Substitutions in a minibinder against a Raoultella acetyltransferase

The target was an acetyltransferase from Raoultella, possibly a single domain of it. The site was a largely helical surface with a hydrophobic middle, bordered by loops near the two ends of the chain. The binder was an 81-residue helical minibinder. Every statement about binding came from a computed assessment of a predicted structure, and nothing was measured.

Target sequence: MKAANTFFCHPSQLPTVRAIIGDAVLEIISRGAPVGAAGLLALLKSPGARKNWSDEGPLLQIAIDALEESLSIDFKKI

Starting binder: SSEERLRRIANPFLIILGAYVEYGVPNKVIIEFAKKSLRAFKEIDEKIYRELIEEMKRIFEENIDSPEELEELIREVEAVN

Modelled complex:
């Protein structure tokens, strides 16, 4: 269990959060598109993702939050 | 503490990297993402930067079976300037 990853979710939730992102990665790869946070966010925010992960809504939101955080941090202002 | 805040900020990057490595994202994309993240933290805090390298290496070791691929990924994150 990786201590650095516990800040965003309980360690027991981490495999599912990674699977949510991973499913979006596989979809982008199957379409022949480049993998990147913006494309992943578009998929995860889509109605299809909400339906696909309906039993894991809070974890889907954690995956979305992680991707948004990775795009929005201005390290020079920290 | 500021160290705890920086670790909290680093955690999303580790979550994303783990997903990329586990789910077969091309190594070029993995390397680019890892290096961008490392360069950002190198300018902020040397201790957190070094810890991030070690966490990335653990992610690679846990998910990469090919010794050649593993060595390449480790070499790349250790060579960040």
């Amino acid at each position: 269990m990786k201590a650095a990853n516990t800040f965003f979710c309980h360690p027991s939730q981490l495999p599912t959060v990674r699977a949510i992102i991973g499913d979006a990665v596989l979809e982008i790869i199957s379409r022949g598109a480049p993998v990147g946070a913006a494309g992943l966010l578009a998929l995860l925010k889509s109605p299809g993702a909400r339906k696909n992960w309906s039993d894991e809504g809070p974890l889907l939101q954690i995956a979305i939050d992680a991707l948004e955080e990775s795009l929005s941090i201005d390290f020079k202002k920290i | 503490s500021s160290e705890e805040r920086l670790r909290r900020i680093a955690n999303p990057f580790l979550i994303i990297l783990g997903a990329y490595v586990e789910y077969g994202v091309p190594n070029k994309v993995i390397i680019e993402f890892a290096k961008k993240s490392l360069r950002a933290f190198k300018e902020i805090d040397e201790k957190i930067y070094r810890e991030l390298i070690e966490e990335m290496k653990r992610i690679f070791e846990e998910n990469i079976d090919s010794p050649e691929e593993l060595e390449e990924l480790i070499r790349e994150v250790e060579a960040v300037n």

In the starting model, the binder's first helix supplied most of the interface. Its I15, I16, A19 and Y20 lay against target residues including L14, I21, V25, L40 and L67, while its second helix reached target F75. Each round made substitutions in the incumbent, the best binder up to that point.

Round 1 tried L14V+E55H. In the first helix, L14 only grazed target R18, and in the third, E55 had no lasting target contact. Predicted binding was about the same, and the incumbent stayed. V14 made a backbone hydrogen bond with target R18, while binder P12 lost target F8 and binder F13 lost target I73. Both substituted side chains were probably too peripheral to matter much.

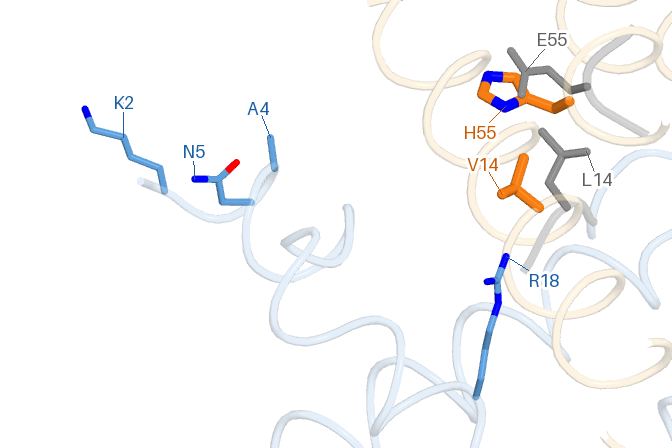
L14V+E55H with target K2, A4, N5 and R18, showing old side chains in gray, new ones in orange and target residues in blue. Each close-up shows one of several predicted models, with close polar atoms joined by dashes; the text counts only contacts that most of the models share.

Round 2 made F13L+I16M in the first helix. F13 had rested against target S70, I73 and F75, and I16 against target A66 and L67. The pair was predicted to impair binding and was dropped. The binder could not be placed reliably, so there were no new contacts to interpret. Reshaping two hydrophobic residues a turn apart may have spoiled the fit, but neither could be singled out.

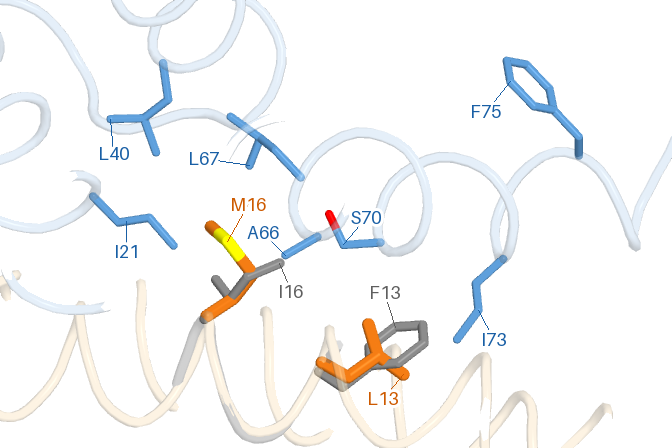
F13L+I16M with target A66, L67, S70, I73 and F75.

Round 3 tested Y23F at the end of the first helix, where the tyrosine touched target A19, G22 and L26. It was predicted to be tolerated, without displacing the incumbent. F23 kept target A19 and G22 and exchanged L26 for R18, suggesting that the ring could do the packing without its hydroxyl.

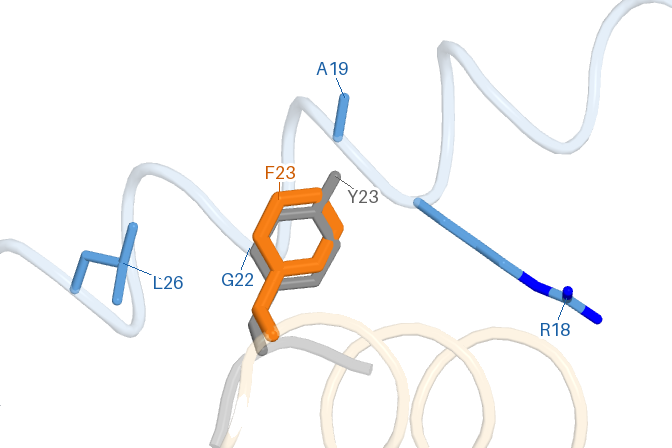
Y23F with target R18, A19, G22 and L26.

Round 4 introduced I9Y+K36H. In the first helix, I9 touched target F75 and I78, while K36 in the second had no stable partner. This design ranked higher and became the incumbent. Y9 lay against target E69, I73 and I78, H36 made no consistent contact, and binder I15 lost target F8. The larger ring may have covered more of the target's C-terminal region, although its effect was not separated from that of removing the lysine's charge.

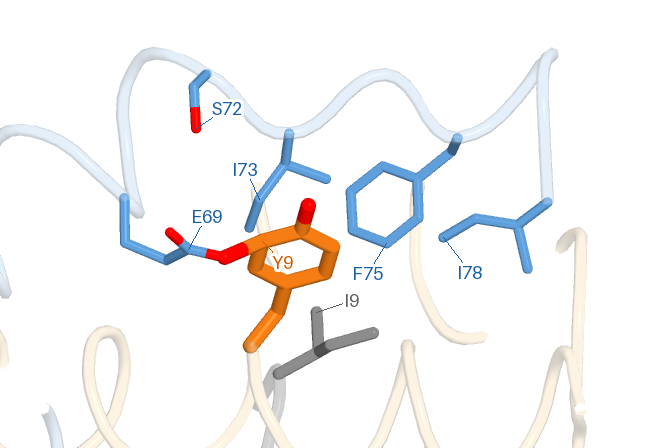
I9Y with target E69, S72, I73, F75 and I78.

Round 5 combined P12A+Y20F, both in the first helix. P12 sat against target A66 and E69, and Y20 against target V25, V35 and L40. Predicted binding was weaker, so the pair was set aside. A12 added target F8 and S70, and binder L6, R8 and I15 also gained contacts, but F20 lost target V35. The loss at that end of the helix may have outweighed the gains at the other.

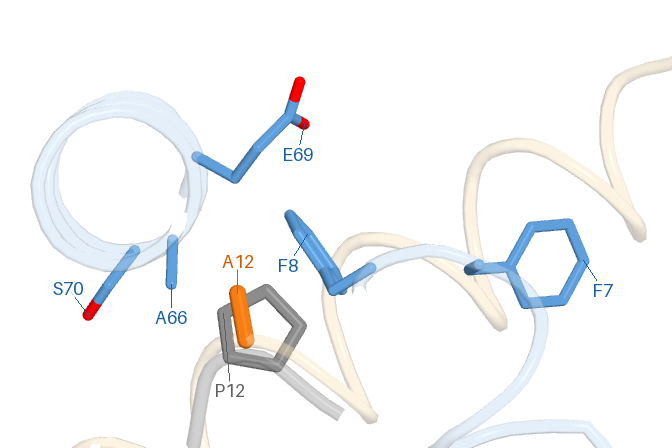
P12A with target F7, F8, A66, E69 and S70.

Round 6 tried L14W at a residue whose link to the target was then a backbone hydrogen bond with R18. The variant ranked lower and was discarded. W14 lacked that bond and only brushed the arginine. The bulky indole probably found no pocket at this edge of the site.

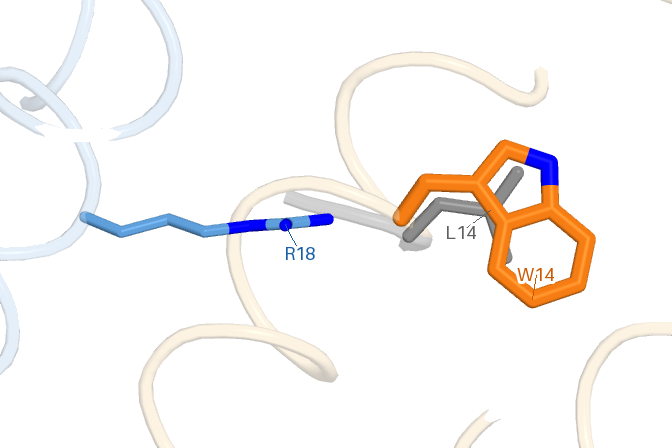
L14W with target R18.

Round 7 made Y9I+P12A. Y9 had touched target E69, I73 and I78, and P12 target A66 and E69. The combination was predicted to improve binding and was carried forward, with H36 still in place. I9 kept target E69 and I73, while A12 met target F8, A66, E69 and S70. Binder I15 regained target F8, and binder A40 reached target I73. Alanine restores the backbone NH that proline lacks, which may have let a more regular helix settle onto the site. In hindsight, Y20F looked the likelier liability in round 5, though position 9 also differed between the two variants.

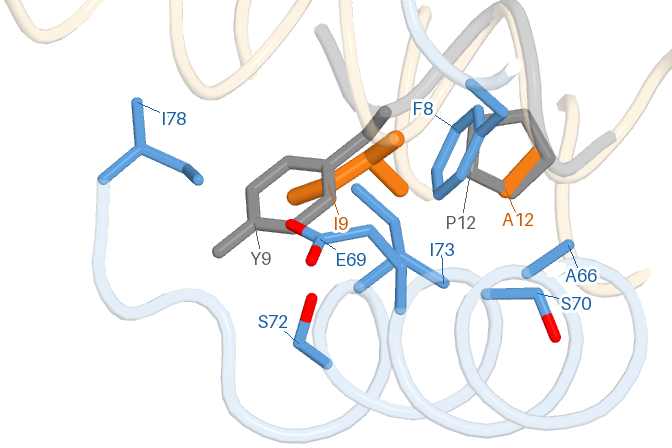
Y9I+P12A with target F8, A66, E69, S70, I73 and I78.

Round 8 tested N11K in the first helix, where the asparagine lay against target F7 and F8. The substitution was predicted to be damaging, and N11 stayed. K11 touched the same two rings, so the contacts did not explain the result. One possibility was the cost of partly burying a charge.

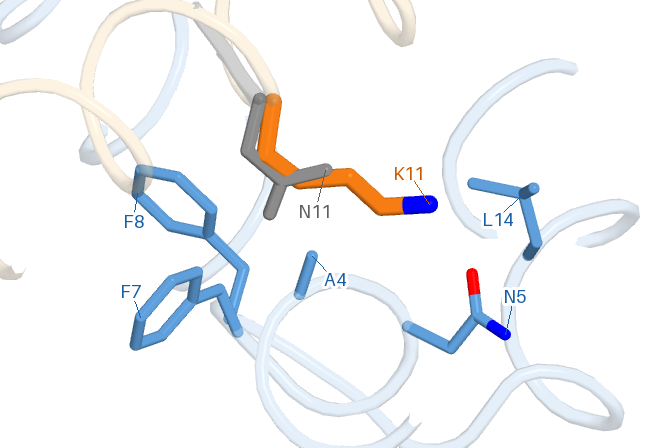
N11K with target A4, N5, F7, F8 and L14.

Round 9 made F13Y, at a ring that by then only skimmed target S70. Predicted binding was stronger, and Y13 joined the incumbent. The tyrosine sat more fully against target S70. Binder R7 and R8 shifted their packing from target F7 to T6, N11 gained a hydrogen bond to the target T6 backbone, and H36 lost one it had formed with target D74. A more polar ring may have suited this serine-bearing edge, and the rearrangement further along the helix may also have contributed.

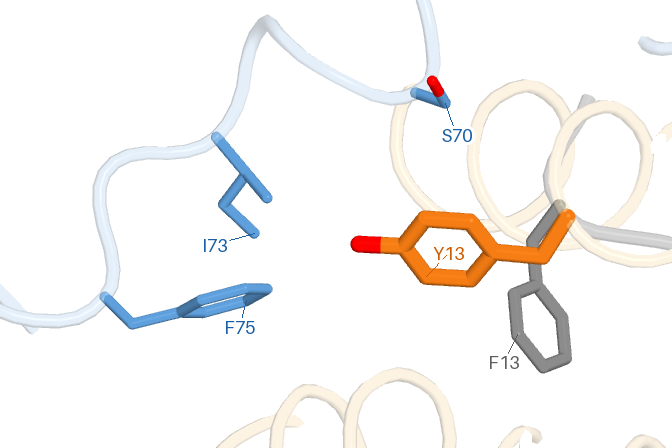
F13Y with target S70, I73 and F75.

Round 10 tried L14I, with the leucine again in marginal contact with target R18. The design ranked about level with the incumbent and was not adopted. I14 had no persistent target contact. Along with the valine and tryptophan variants, this suggested a position that accepted modest aliphatic side chains more readily than a large ring.

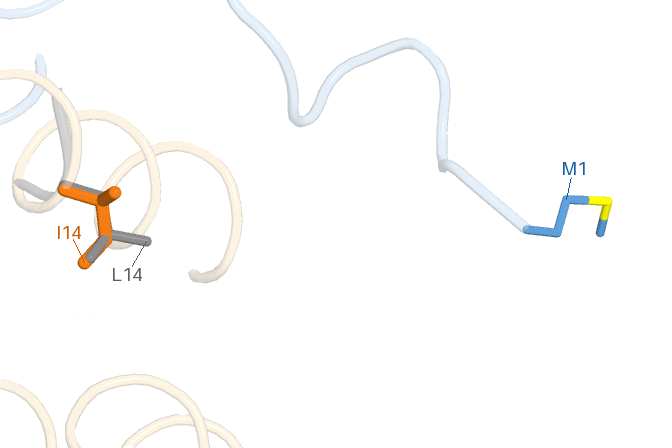
L14I with target M1.

Round 11 introduced R8W+I44V. In the first helix, R8 touched target T6, F8 and E69, formed a salt bridge with that glutamate and hydrogen-bonded to the target F7 backbone. In the second, I44 touched target I78. The pair was predicted to impair binding severely and was rejected. W8 lay against target F7, F8 and E69 with neither polar link, V44 fell out of contact, and binder R7 and N11 lost target T6. Losing the arginine's network was a plausible cause, though the shorter residue at 44 may have added to it.

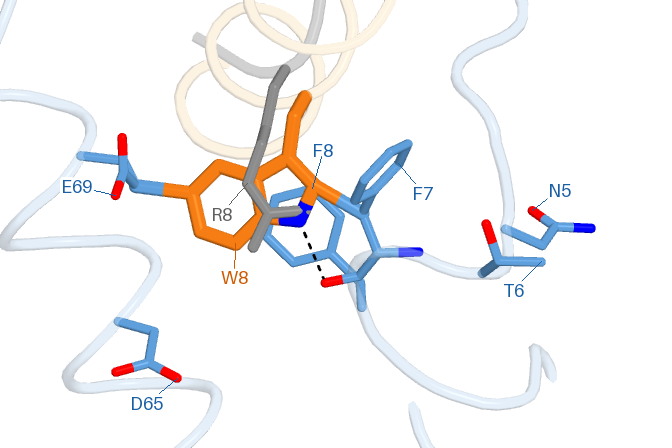
R8W with target T6, F7, F8 and E69.

Round 12 combined R8V+N11W. R8 held its links to target F7 and E69, while N11 bonded to the target T6 backbone and touched target F7 and F8. This variant ranked far lower, leaving the incumbent unchanged. V8 touched target F7, F8 and E69 without polar bonds. W11 spread over target A4, N5, F8 and C9 and hydrogen-bonded to N5, and binder Y13 bonded to the target S70 backbone. These additions apparently could not replace the original polar network.

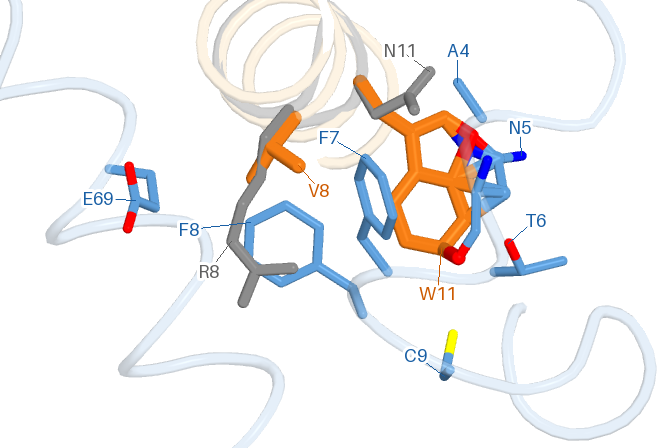
R8V+N11W with target A4, N5, T6, F7, F8, C9 and E69.

Round 13 made A12I+E22R in the first helix. A12 was surrounded by target F8, A66, E69 and S70, whereas E22 scarcely reached target R18. Predicted binding was much weaker, and neither substitution was kept. No dependable bound arrangement emerged. Crowding by the branched isoleucine seemed likely, but a new positive charge near target R18 could also have been unfavorable.

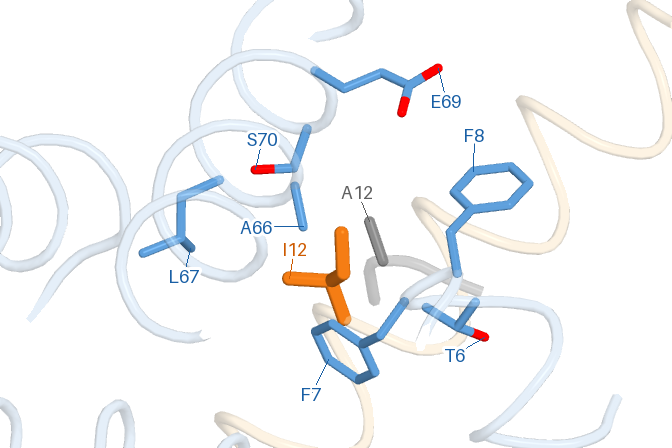
A12I with target F8, A66, L67, E69 and S70.

Round 14 tested F41L in the second helix, where the phenylalanine no longer had a regular target contact. It was predicted to be advantageous and entered the incumbent. L41 made only glancing contact with target I73, and binder N11 lost target F7. These small changes did not account for the gain, which may have come from how the binder's own helices fitted together.

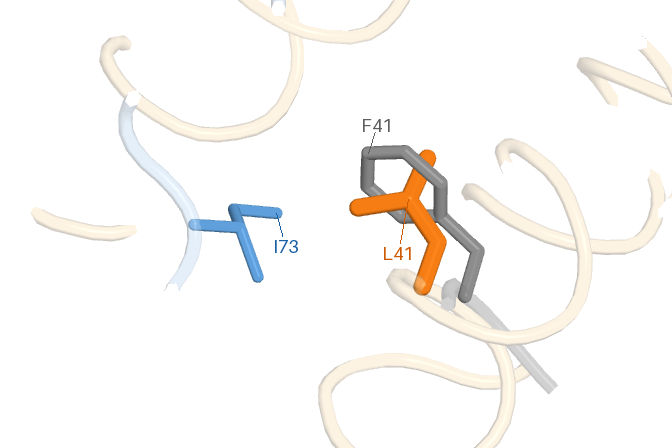
F41L with target I73.

Round 15 tried R7M+R8V. R7 touched target T6, and R8 now bonded to the backbone of target N5 and F7 as well as pairing with target E69. The design ranked lower and was dropped. M7 touched target M1 and F7, V8 made only packing contacts, and binder N11 lost its bond to target T6. Binder R5 took over the salt bridge to target E69, which may have partly offset the loss of R8.

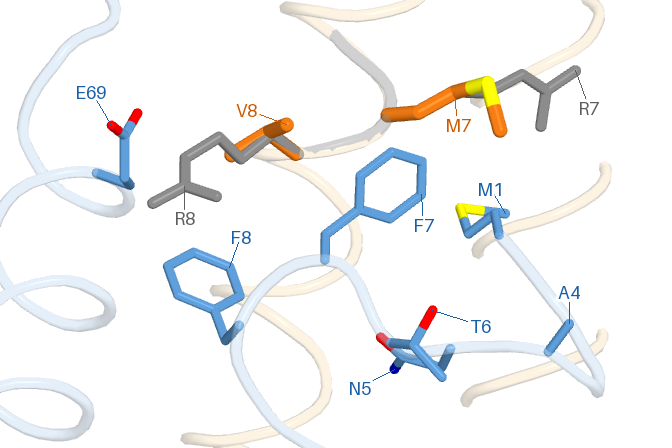
R7M+R8V with target M1, N5, T6, F7, F8 and E69.

Round 16 introduced I15L+H36L. In the first helix, I15 sat among target F8, L14 and A66, while H36 had no sustained contact. The pair was predicted to be highly damaging and was not retained. L15 moved to target V17 and I21, and binder E22 gained a salt bridge with target R18, but binder E4 and R7 lost target T6 and R8 lost its bond to target N5. Leucine's different branching may have shifted the helix, although an effect of H36L could not be excluded.

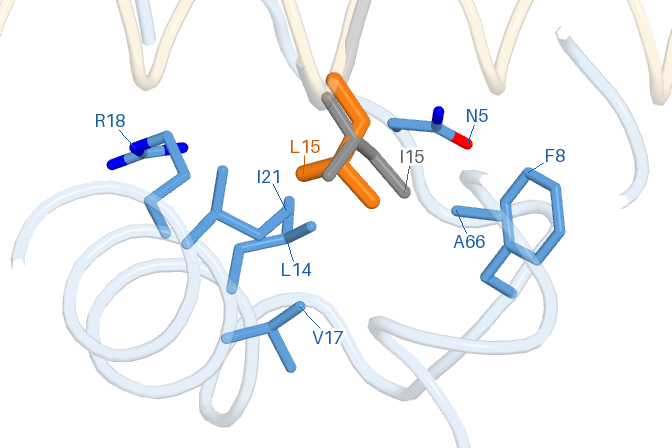
I15L with target F8, L14, V17, I21 and A66.

Round 17 made E4K+A40V. Early in the first helix, E4 touched target K2 and T6, and in the second, A40 touched target I73. Predicted binding was essentially unchanged, so the incumbent stood. K4 kept only target T6, V40 stayed against target I73, and binder H36 gained a hydrogen bond to target D74. Both positions seemed permissive, unless opposing effects had cancelled.

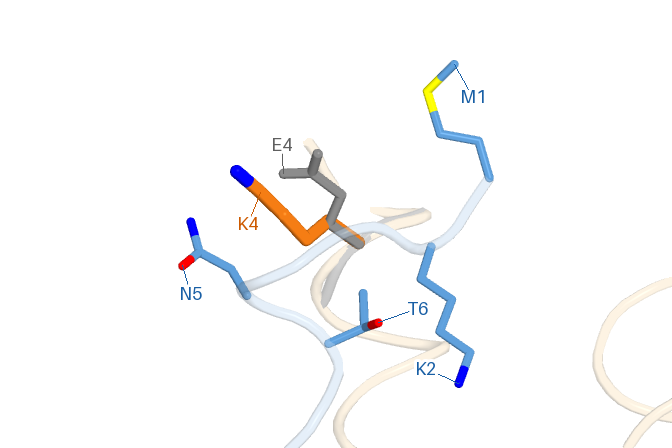
E4K with target M1, K2, N5 and T6.

Round 18 tested A12I alone, replacing the methyl group enclosed by target F8, A66, E69 and S70. It ranked far lower, and alanine stayed. I12 lost target S70, while binder E4 lost target T6, R8 its bond to target N5, and N11 its contact with target F8. The larger side chain probably wedged the helix away from the target. It could also have been enough to explain round 13.

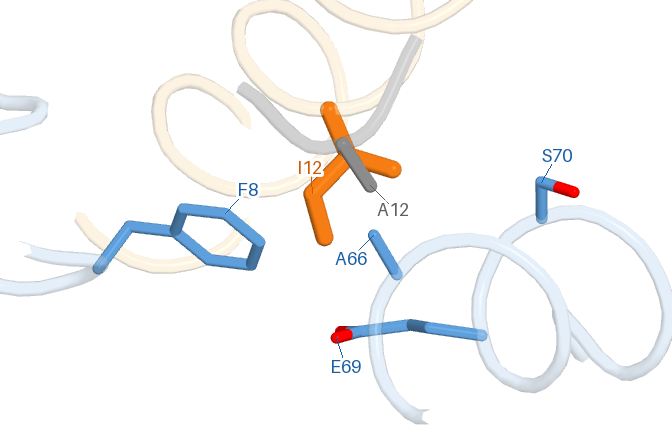
A12I with target F8, A66, E69 and S70.

Round 19 combined A12S+L41F. A12 occupied the same recess, and L41 lightly touched target I73. The pair was predicted to impair binding greatly and was rejected. S12 kept the alanine's neighbors and added a hydrogen bond to the target S70 backbone, while F41 was out of contact. Binder E4 and R7 lost target T6, and R8 lost its bond to target N5. Burying a hydroxyl may have cost more than its bond returned, but L41F also undid an earlier gain, so serine could not take all the blame.

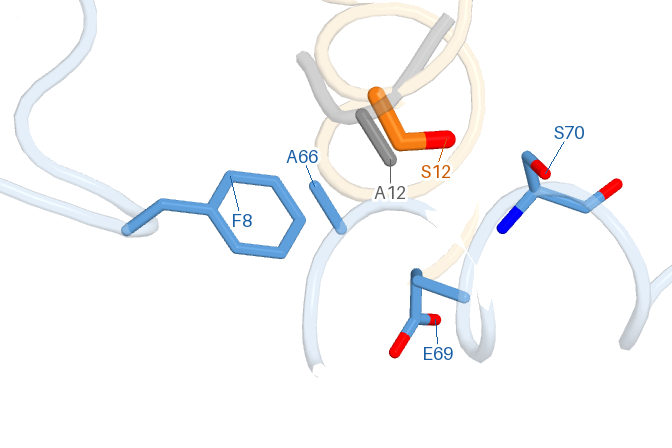
A12S with target F8, A66, E69 and S70.

The best design overall was the incumbent from round 14, which differed from the start by P12A+F13Y+K36H+F41L. It ranked far higher than the starting binder, and its interface was predicted with confidence.

Final binder: SSEERLRRIANAYLIILGAYVEYGVPNKVIIEFAKHSLRALKEIDEKIYRELIEEMKRIFEENIDSPEELEELIREVEAVN

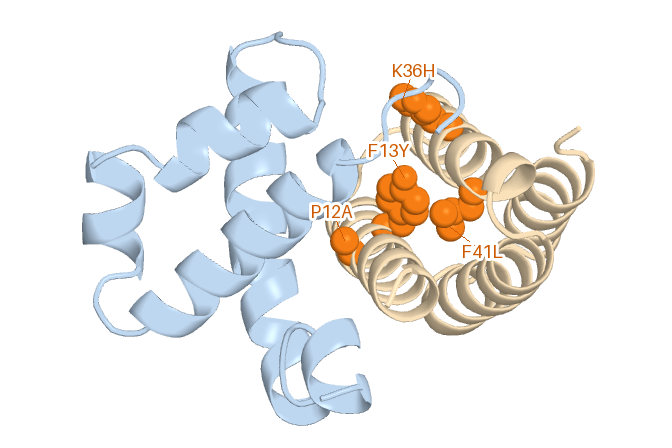
The final complex, with the target in pale blue, the binder in pale orange and the side chains that differ from the start as orange spheres.

Taken together, the predictions favored a binder whose first helix joined a polar anchor to a closely fitted hydrophobic face. The anchor was R8, which paired with target E69 and bonded to the backbone of target N5 and F7, together with N11, which bonded to the backbone of target T6. Next to it they favored a small alanine at 12, facing target F8 and A66, and tyrosine at 13 against target S70. Binder I15, I16, A19 and Y20 covered the hydrophobic stretch, though the case for I15, I16 and Y20 rested on paired substitutions and A19 was never varied. Either tyrosine or phenylalanine served at 23, and leucine was preferred to phenylalanine at 41.

The predictions disfavored isoleucine at binder position 12, lysine at 11 and tryptophan at 14, as well as every combination that removed R8 or reshaped I15, I16 or Y20. Extra contacts or a new hydrogen bond did not rescue predicted binding when the anchor's bonds to the target's N-terminal backbone were lost.